A nanobody against acetyl-CoA decarbonylase/synthase complex subunit epsilon

Archaeal target: MATDPWQRAEIPGPVKASVITKSDVVVALLKKAKRPILVVGHEAAKMDIGGEKLIDYIIRLAKAKNIPVVATAHTIKEFVDRGYTPAAWMPAVDIGQRLLDPEWKGLDGQGQYDLALFVGMPYYMEWVILASLKHYALNTKTISLDRYFQPHATWSFPNLSVDEYRKRLKEVLEKLGGE

Starting nanobody, numbered sequentially along the chain: QVQLQESGGGLVQAGGSLRLSCAASGSISSISNMGWYRQAPGKEREFVAGIESDGDTLYADSVKGRFTISRDNAKNTVYLQMNSLKPEDTAVYYCAVFVVSRIGPGSKRVKLNFYWGQGTQVTVSS

Here is the predicted structure of the unmutated complex.
């Protein structure tokens, strides 16, 4: 499925995502961002990360930095069942289109986002959206928070085991002062 | 409006090969990504292969090494060469195309639209 730059002969080139080797990178990017947005796909809604649910970590992340969440596909129920209301719900292609549009006024009317985080979309859908943003949305940096490498993001985790993934997400939350 | 014309499906014995094609036509400024999904009876539609405008490719693990995706940008056509076919590859195969369009003359705004084909049946007999 995903390209694994650590286990292949070829080292990631300059046109591929920077690999997030430490949680501090995510923390620093979030602290610098003026207008972050978090796009959540249906695979995140029920994903188990070693006895805990990914969606719980996503909610904590969003709350820690007041990041608006866009729920895609059929994820809205999972958020609402946990007492959390996303800022918006829409299909993945729709949020992709909005992020591509330099004249989009954002979910709140305050303008386009400068940092877009992605988690839990089907791998190819996320890959396409990230590639499109890379080519056309030059003022928006992207982070893939999935446990499989996304080469078209600005920053992406490498391929991670479930346990490593949980630990990395927990470290991000701890360093942001989240719960 | 974009139209997709798929072809190349059929019945083949295990171990055989097929080549699918999908031609996109209509009001097309640029095709960002072209790919293939498949849906077997009683299962969800799943990703098979995709190719980005710069030639970067992505394959599902189940087909890697057996299937090769390619595109002809002049013809707005994507191809899927399927070798070493297995009965598990039996499915309806759908072309998927992501089109980027400029919204208006002189505008830097673009629009991303997604289109499905009608599907072509691939059946692999034991």
């Amino acid at each position: 499925m995903a390209t694994d730059p650590w286990q292949r002969a070829e080292i990631p080139g300059p046109v591929k995502a920077s690999v997030i080797t430490k949680s501090d990178v995510v923390v620093a990017l979030l602290k610098k961002a003026k207008r972050p947005i978090l796009v959540v796909g249906h695979e995140a809604a029920k994903m188990d990360i070693g006895g805990e649910k990914l969606i719980d970590y996503i909610i904590r992340l969003a709350k820690a930095k007041n990041i608006p969440v866009v729920a895609t596909a059929h994820t809205i129920k999972e958020f609402v069942d946990r007492g959390y209301t996303p800022a918006a719900w829409m299909p993945a292609v729709d949020i992709g289109q909005r992020l591509l549009d330099p004249e989009w006024k954002g979910l709140d009317g305050q303008g386009q986002y400068d940092l877009a985080l992605f988690v839990g979309m089907p791998y190819y859908m996320e890959w396409v959206i990230l590639a499109s943003l890379k080519h056309y949305a030059l003022n928006t940096k992207t982070i893939s928070l999935d446990r499989y490498f996304q080469p078209h993001a600005t920053w992406s985790f490498p391929n991670l085991s479930v346990d490593e993934y949980r630990k990395r997400l927990k470290e991000v939350l701890e360093k942001l002062g989240g719960e | 409006q974009v139209q997709l014309q798929e072809s190349g499906g059929g019945l083949v014995q295990a171990g055989g090969s097929l080549r699918l094609s999908c031609a996109a036509s209509g009001s097309i400024s640029s095709i960002s990504n072209m790919g293939w999904y498949r849906q077997a009876p009683g299962k969800e539609r799943e990703f098979v292969a995709g190719i980005e405008s710069d030639g970067d490719t992505l394959y599902a693990d189940s087909v890697k090494g057996r299937f090769t995706i390619s595109r002809d940008n002049a013809k707005n056509t994507v191809y899927l060469q399927m070798n070493s076919l297995k009965p598990e590859d039996t499915a309806v195969y759908y072309c998927a195309v992501f089109v980027v369009s400029r919204i208006g003359p002189g505008s830097k705004r673009v629009k991303l639209n997604f289109y499905w084909g009608q599907g072509t049946q691939v059946t692999v007999s034991s």

All structures and binding effects described here are predicted by computer, and none has been measured.

Mutant 1. Two substitutions are made in the binder: E to D at position 52 in CDR2, and K to R at position 111 in CDR3. Predicted affinity increases. The shorter D52 stays against target W127, leaves A131 and moves its hydrogen bond from H135 to H152. R111 rests on target Q97, which the lysine only grazed, and binder N33 and F98 pick up target Y124. Either substitution could be responsible, and both are carried forward.

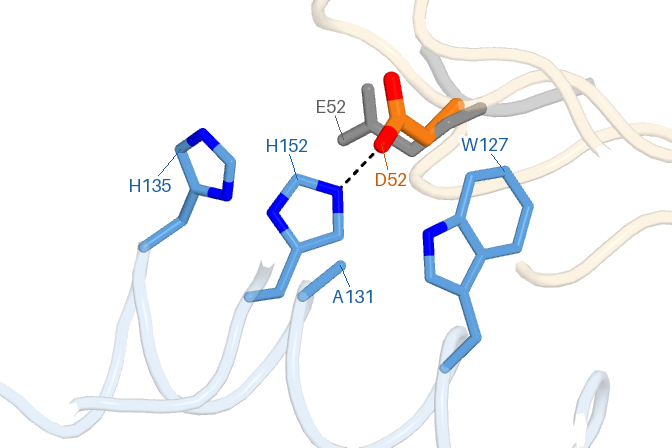
E to D at binder position 52 near target W127, H135 and H152, with the old side chain gray, the new one orange and target residues blue. In every panel, a dashed line is a polar contact in that particular model; the text goes by what most predictions agree on, which may be fewer bonds.

Mutant 2. The binder takes N to F at position 33 in CDR1 and L to P at position 58 in CDR2. It underperforms the best design so far in silico. F33 keeps target V128 but cannot make the asparagine's hydrogen bond to Y124. L58 spans target A9, Y123, Y124 and W127, whereas proline reaches only W127, and the binder shifts. Both substitutions are dropped.

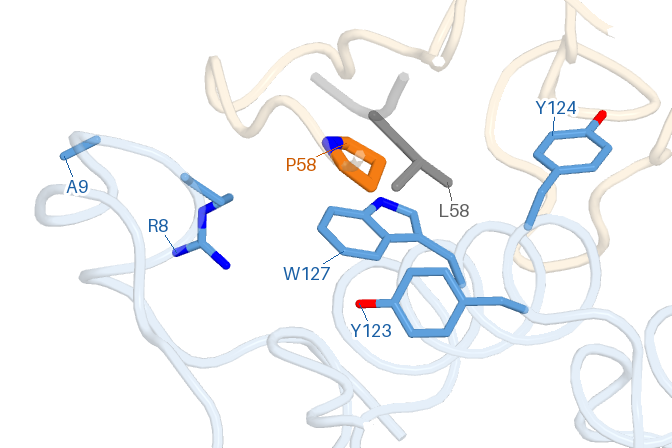
L to P at position 58, with target A9, Y123, Y124 and W127.

Mutant 3. CDR3 receives F to Y at position 98 and S to P at position 107. Predicted affinity falls sharply, and the binder cannot be placed reliably. F98 lies against target Y124, M125 and V128, a greasy patch that may not accept a hydroxyl. S107 has no lasting contact, though proline could distort the loop. Neither is kept.

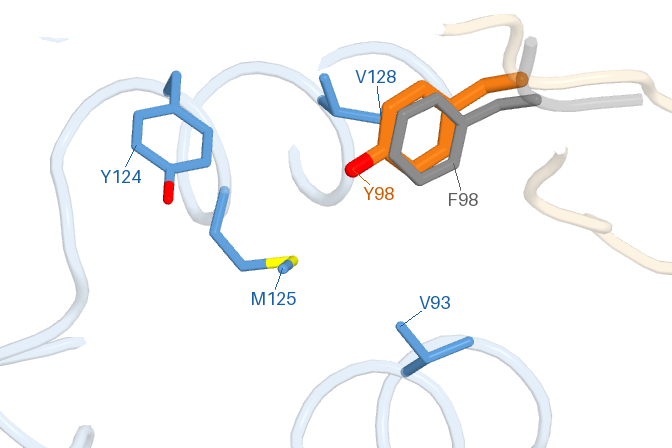
F to Y at position 98, with target Y124, M125 and V128.

Mutant 4. F to Y at position 98 is paired with F to Y at position 114, also in CDR3. Predicted affinity is lower. Y98 holds target Y124 and V128 but loses M125, and binder N33 lets go of Y124. Y114 reaches target V93, where F114 had no stable partner, yet the pair is a net loss and is discarded.

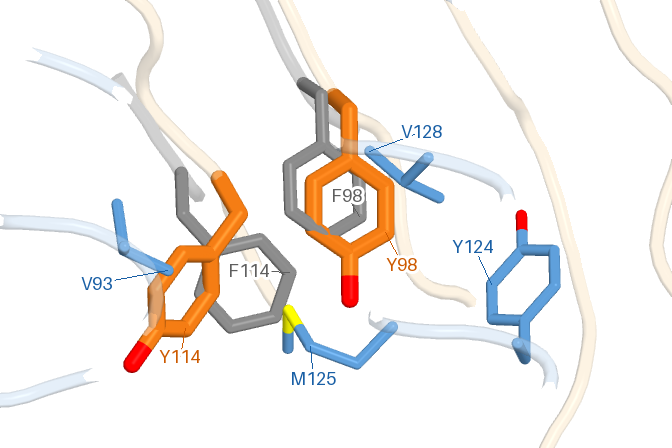
F to Y at positions 98 and 114, with target V93, Y124, M125 and V128.

Mutant 5. The substitutions are D to V at position 52 and F to T at position 98. This mutant comes out far behind in the prediction, with no dependable binding orientation. Valine cannot hydrogen bond to target H152, and threonine is probably too small to replace the ring against Y124, M125 and V128. Their shares of the loss cannot be separated, and both are dropped.

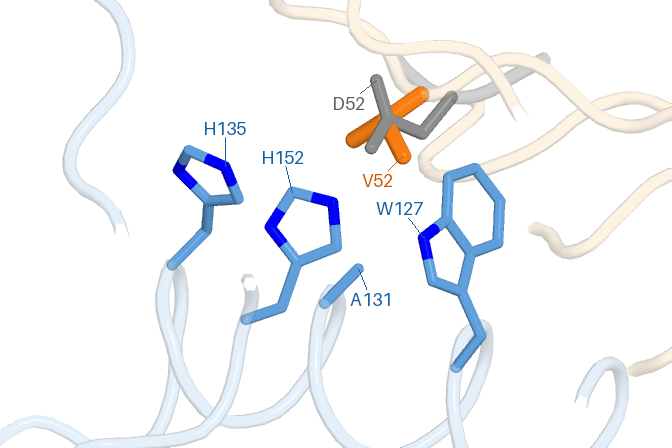
D to V at position 52, with target W127, H135 and H152.

Mutant 6. D to S at position 52 is combined with R back to K at position 111. Predicted affinity decreases. S52 still touches target W127 but loses the hydrogen bond to H152, while K111 stays on Q97. The binder shifts, gaining a hydrogen bond from its S32 to target S132 as its N33 and F98 leave target Y124. D52 and R111 remain.

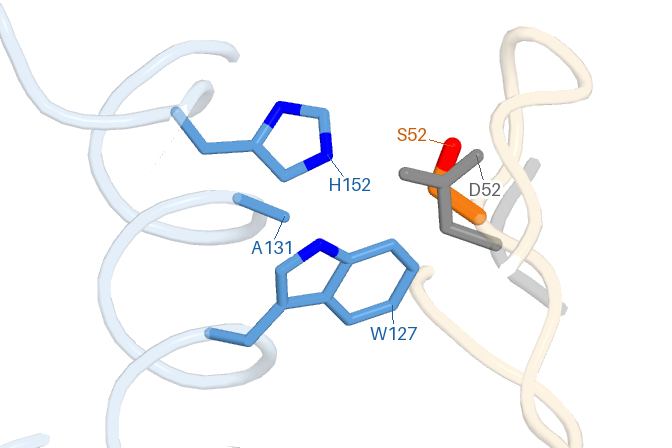
D to S at position 52, with target W127, A131 and H152.

Mutant 7. The only substitution is D to G at position 56 in CDR2. Predicted affinity rises substantially. D56 sits against target I11 and P12 and hydrogen bonds to H152, while glycine merely brushes E10, I11, P12 and W127. Lost contacts do not explain a gain. Glycine may ease the CDR2 turn, or remove a charge poorly placed beside nonpolar residues and the acidic E10. This becomes the best design so far.

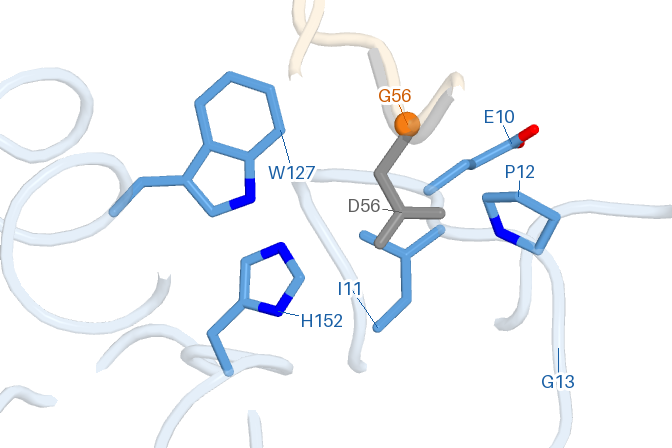
D to G at position 56, with target E10, I11, P12, W127 and H152.

Mutant 8. D to S at position 52 is now made alone. Predicted affinity is much lower. Serine again keeps target W127 and loses H152, and binder N33 and F98 again leave target Y124. New hydrogen bonds from binder S32 to target S132 and from N33 to the backbone of target V128 do not compensate. The aspartate, which stays, probably helps set how the binder sits.

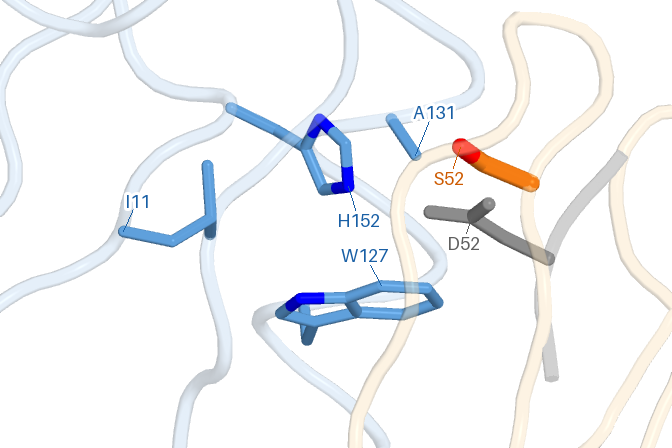
D to S at position 52, with target I11, W127 and H152.

Mutant 9. N to F at position 33 and L to P at position 58 return, this time with G56 present. The pair comes out behind in the prediction. F33 trades target Y124 for W127 and keeps V128. Proline retains W127 but gives up R8, A9, Y123 and Y124, and binder F98 loses target Y124 and M125. Neither substitution is carried forward.

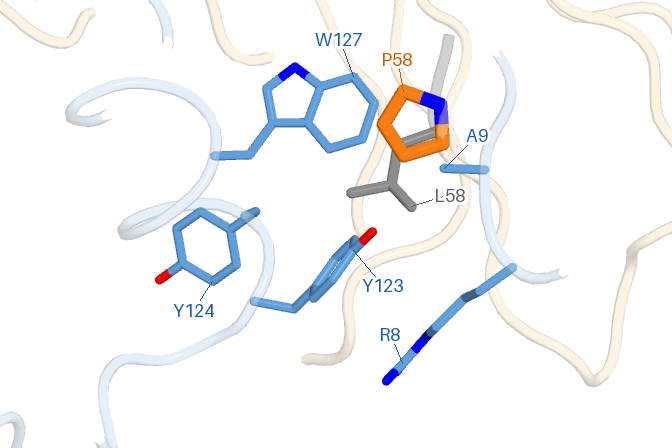
L to P at position 58, with target R8, A9, Y123, Y124 and W127.

Mutant 10. L to P at position 58 is joined by F to Y at position 98. Predicted affinity decreases steeply. P58 keeps target Y124 and W127 but loses R8, A9 and Y123, and the backbone hydrogen bond between binder T57 and target E10 disappears. Y98 again misses target M125. Both are dropped, and Y98 has now fared poorly with three different partners, though never alone.

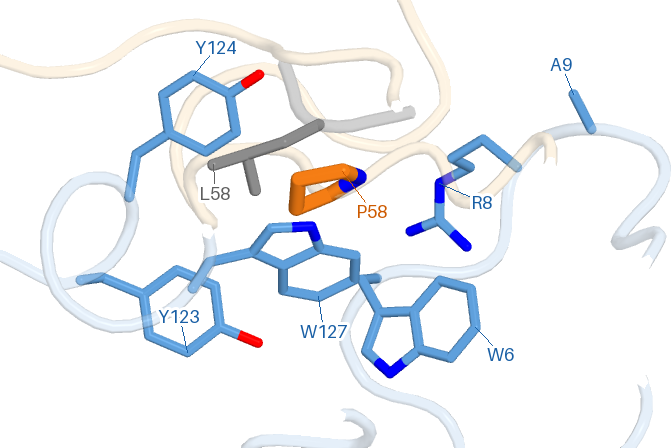
L to P at position 58, with target R8, A9, Y123, Y124 and W127.

Mutant 11. CDR3 takes K to I at position 108 and R to N at position 109. The mutant underperforms by a wide margin in silico. I108 sits more closely on target P102 than lysine did. R109, however, forms salt bridges with target D101 and E103, which the short, neutral asparagine hardly reaches. Losing those bridges is a likely cause, although two positive charges go at once. Both original residues stay.

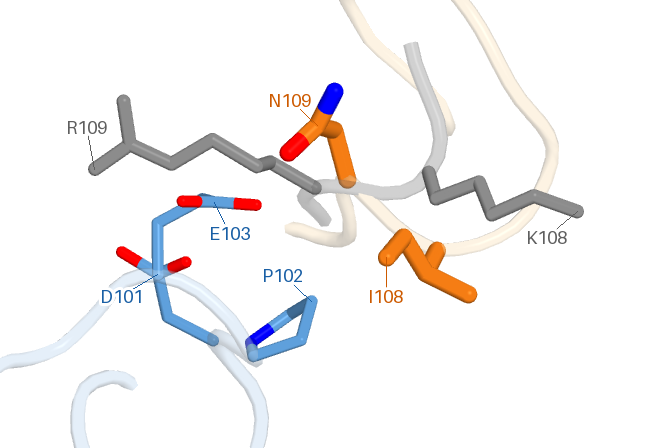
K to I at position 108 and R to N at position 109, with target D101, P102 and E103.

Mutant 12. The substitutions are L to H at position 58 and L to F at position 112 in CDR3. Predicted affinity is far lower. H58 keeps target R8, Y123 and W127 but loses A9 and Y124. F112 stays on target L100, swaps V93 for V128 and makes a backbone hydrogen bond to Q97. A polar ring at 58 or extra bulk at 112 could be the cost, and both leucines are retained.

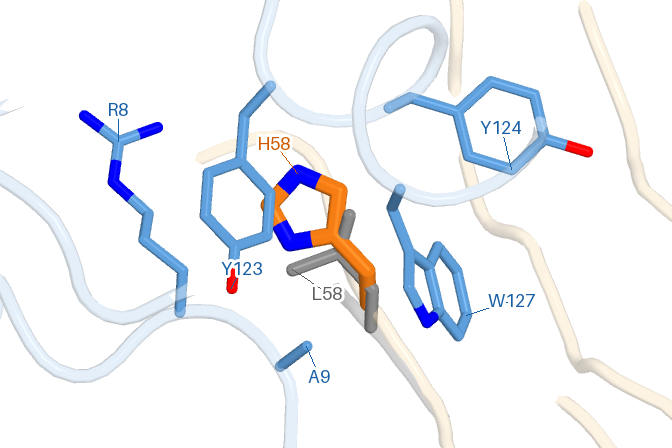
L to H at position 58, with target R8, A9, Y123, Y124 and W127.

Mutant 13. F to Y at position 114 is made alone. Predicted affinity falls. Tyrosine again touches target V93, where phenylalanine has no persistent contact, so the contacts do not explain the result. The hydroxyl may be costly to accommodate near nonpolar surface. F114 stays.

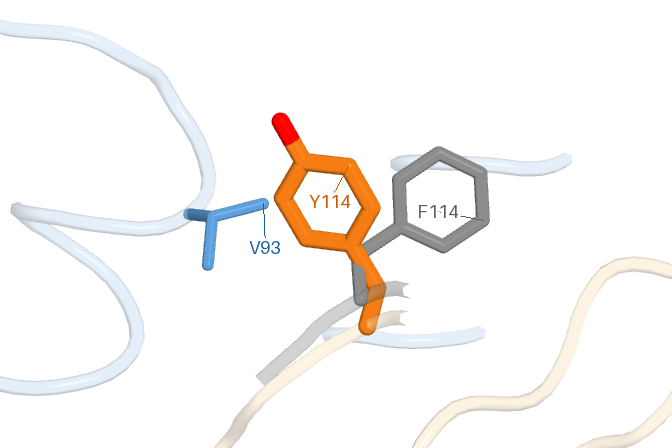
F to Y at position 114, with target V93.

Mutant 14. L to P at position 58 is the sole substitution. It comes out behind the best design so far in the prediction. Proline loses target R8, A9 and Y123, and hydrogen bonds vanish between binder T57 and target E10 and between binder N33 and target Y124. Others form elsewhere without making up the loss. Leucine is kept, and seems to supply both reach and a backbone shape suited to pairing with E10.

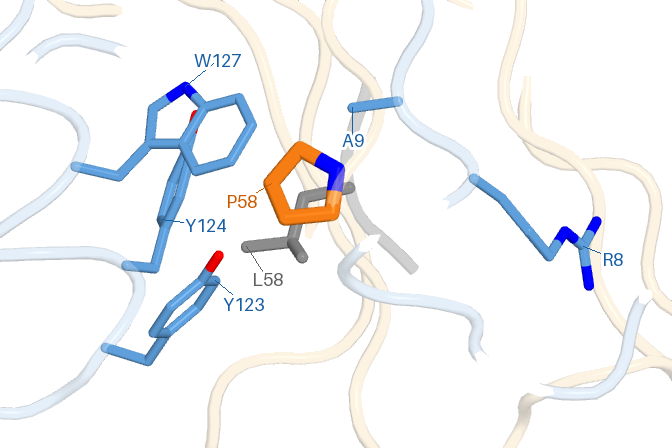
L to P at position 58, with target R8, A9, Y123, Y124 and W127.

Mutant 15. N to F at position 33 is paired with V to Y at position 110 in CDR3. The mutant outperforms the best design so far in silico. F33 gives up target Y124 and lies against W127 and V128, while the larger Y110 keeps Y136 and adds L100. Binder D52 gains a hydrogen bond to target W127, though binder F98 leaves target Y124 and M125. Both rings plausibly cover more nonpolar surface, but neither is tested alone. Both are carried forward, and the earlier losses with F33 may have come from P58.

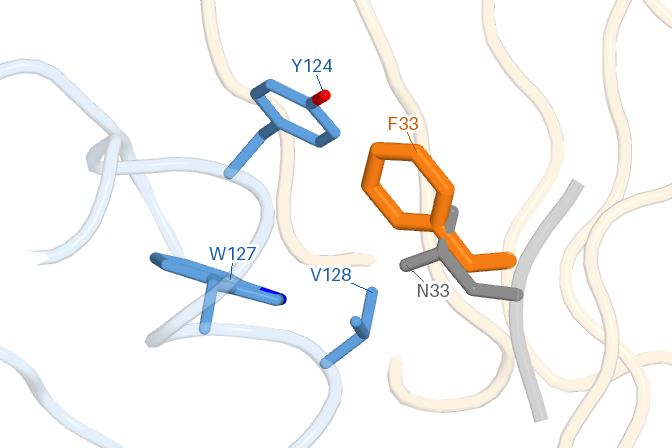
N to F at position 33, with target Y124, W127 and V128.

Mutant 16. CDR3 receives G to N at position 106 and F to Y at position 114. Predicted affinity is lower. Neither residue at 106 makes lasting target contact. F114 now lies against target Y124, M125 and V128, whereas Y114 contacts V93 instead, and binder F98 returns to Y124 and M125. Binder K108 and L112 lose target P102 and L100, respectively. The result fits the earlier cost of Y114, and both substitutions are dropped.

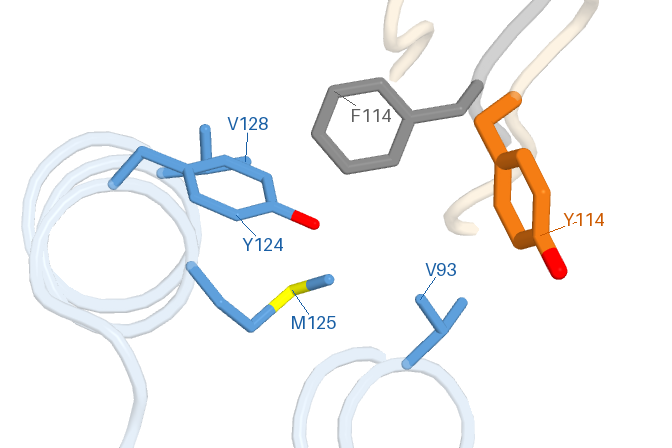
F to Y at position 114, with target V93, Y124, M125 and V128.

The best design overall is mutant 15, with F33, D52, G56, Y110 and R111. Its modelled interface is confident, and its predicted affinity is much higher than that of the starting nanobody.

Final sequence: QVQLQESGGGLVQAGGSLRLSCAASGSISSISFMGWYRQAPGKEREFVAGIDSDGGTLYADSVKGRFTISRDNAKNTVYLQMNSLKPEDTAVYYCAVFVVSRIGPGSKRYRLNFYWGQGTQVTVSS

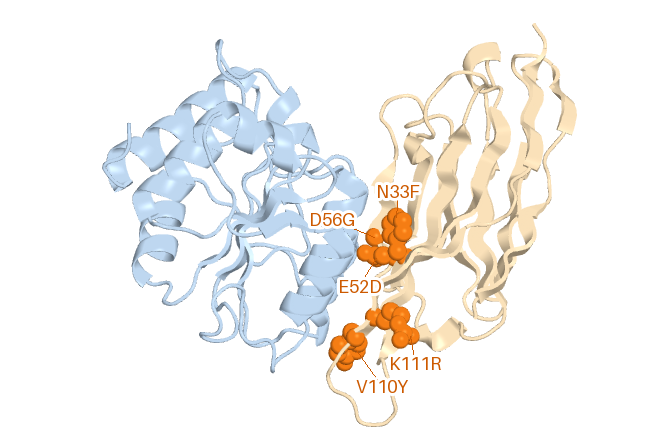
The final complex, with the target pale blue, the binder pale orange and side chains that differ from the start as orange spheres.

The predictions favor a binder that covers the target's helical patch of Y123, Y124, M125, W127 and V128 with nonpolar side chains. Binder L58, F33, F98 and F114 do this, helped by framework Y37 and F47. Beside that patch, binder V100, Y110 and L112 cover target L100 and Y136, and the L112 backbone hydrogen bonds to target Q97.

At the edges, the favored designs place polar groups precisely. Binder D52 hydrogen bonds to target W127 and H152, D54 to target H135, and the T57 backbone to target E10. Binder R109 pairs with target D101, and binder D61 with target R8. Glycine at 56 gives the clearest single gain, despite touching less of the target.

The predictions argue against serine at 52, proline at 58 and tyrosine at 114, each unfavorable on its own. With less certainty, because they appear only in pairs, they also disfavor valine at 52, histidine at 58, tyrosine or threonine at 98, phenylalanine at 112, and removing the positive charges at 108 and 109.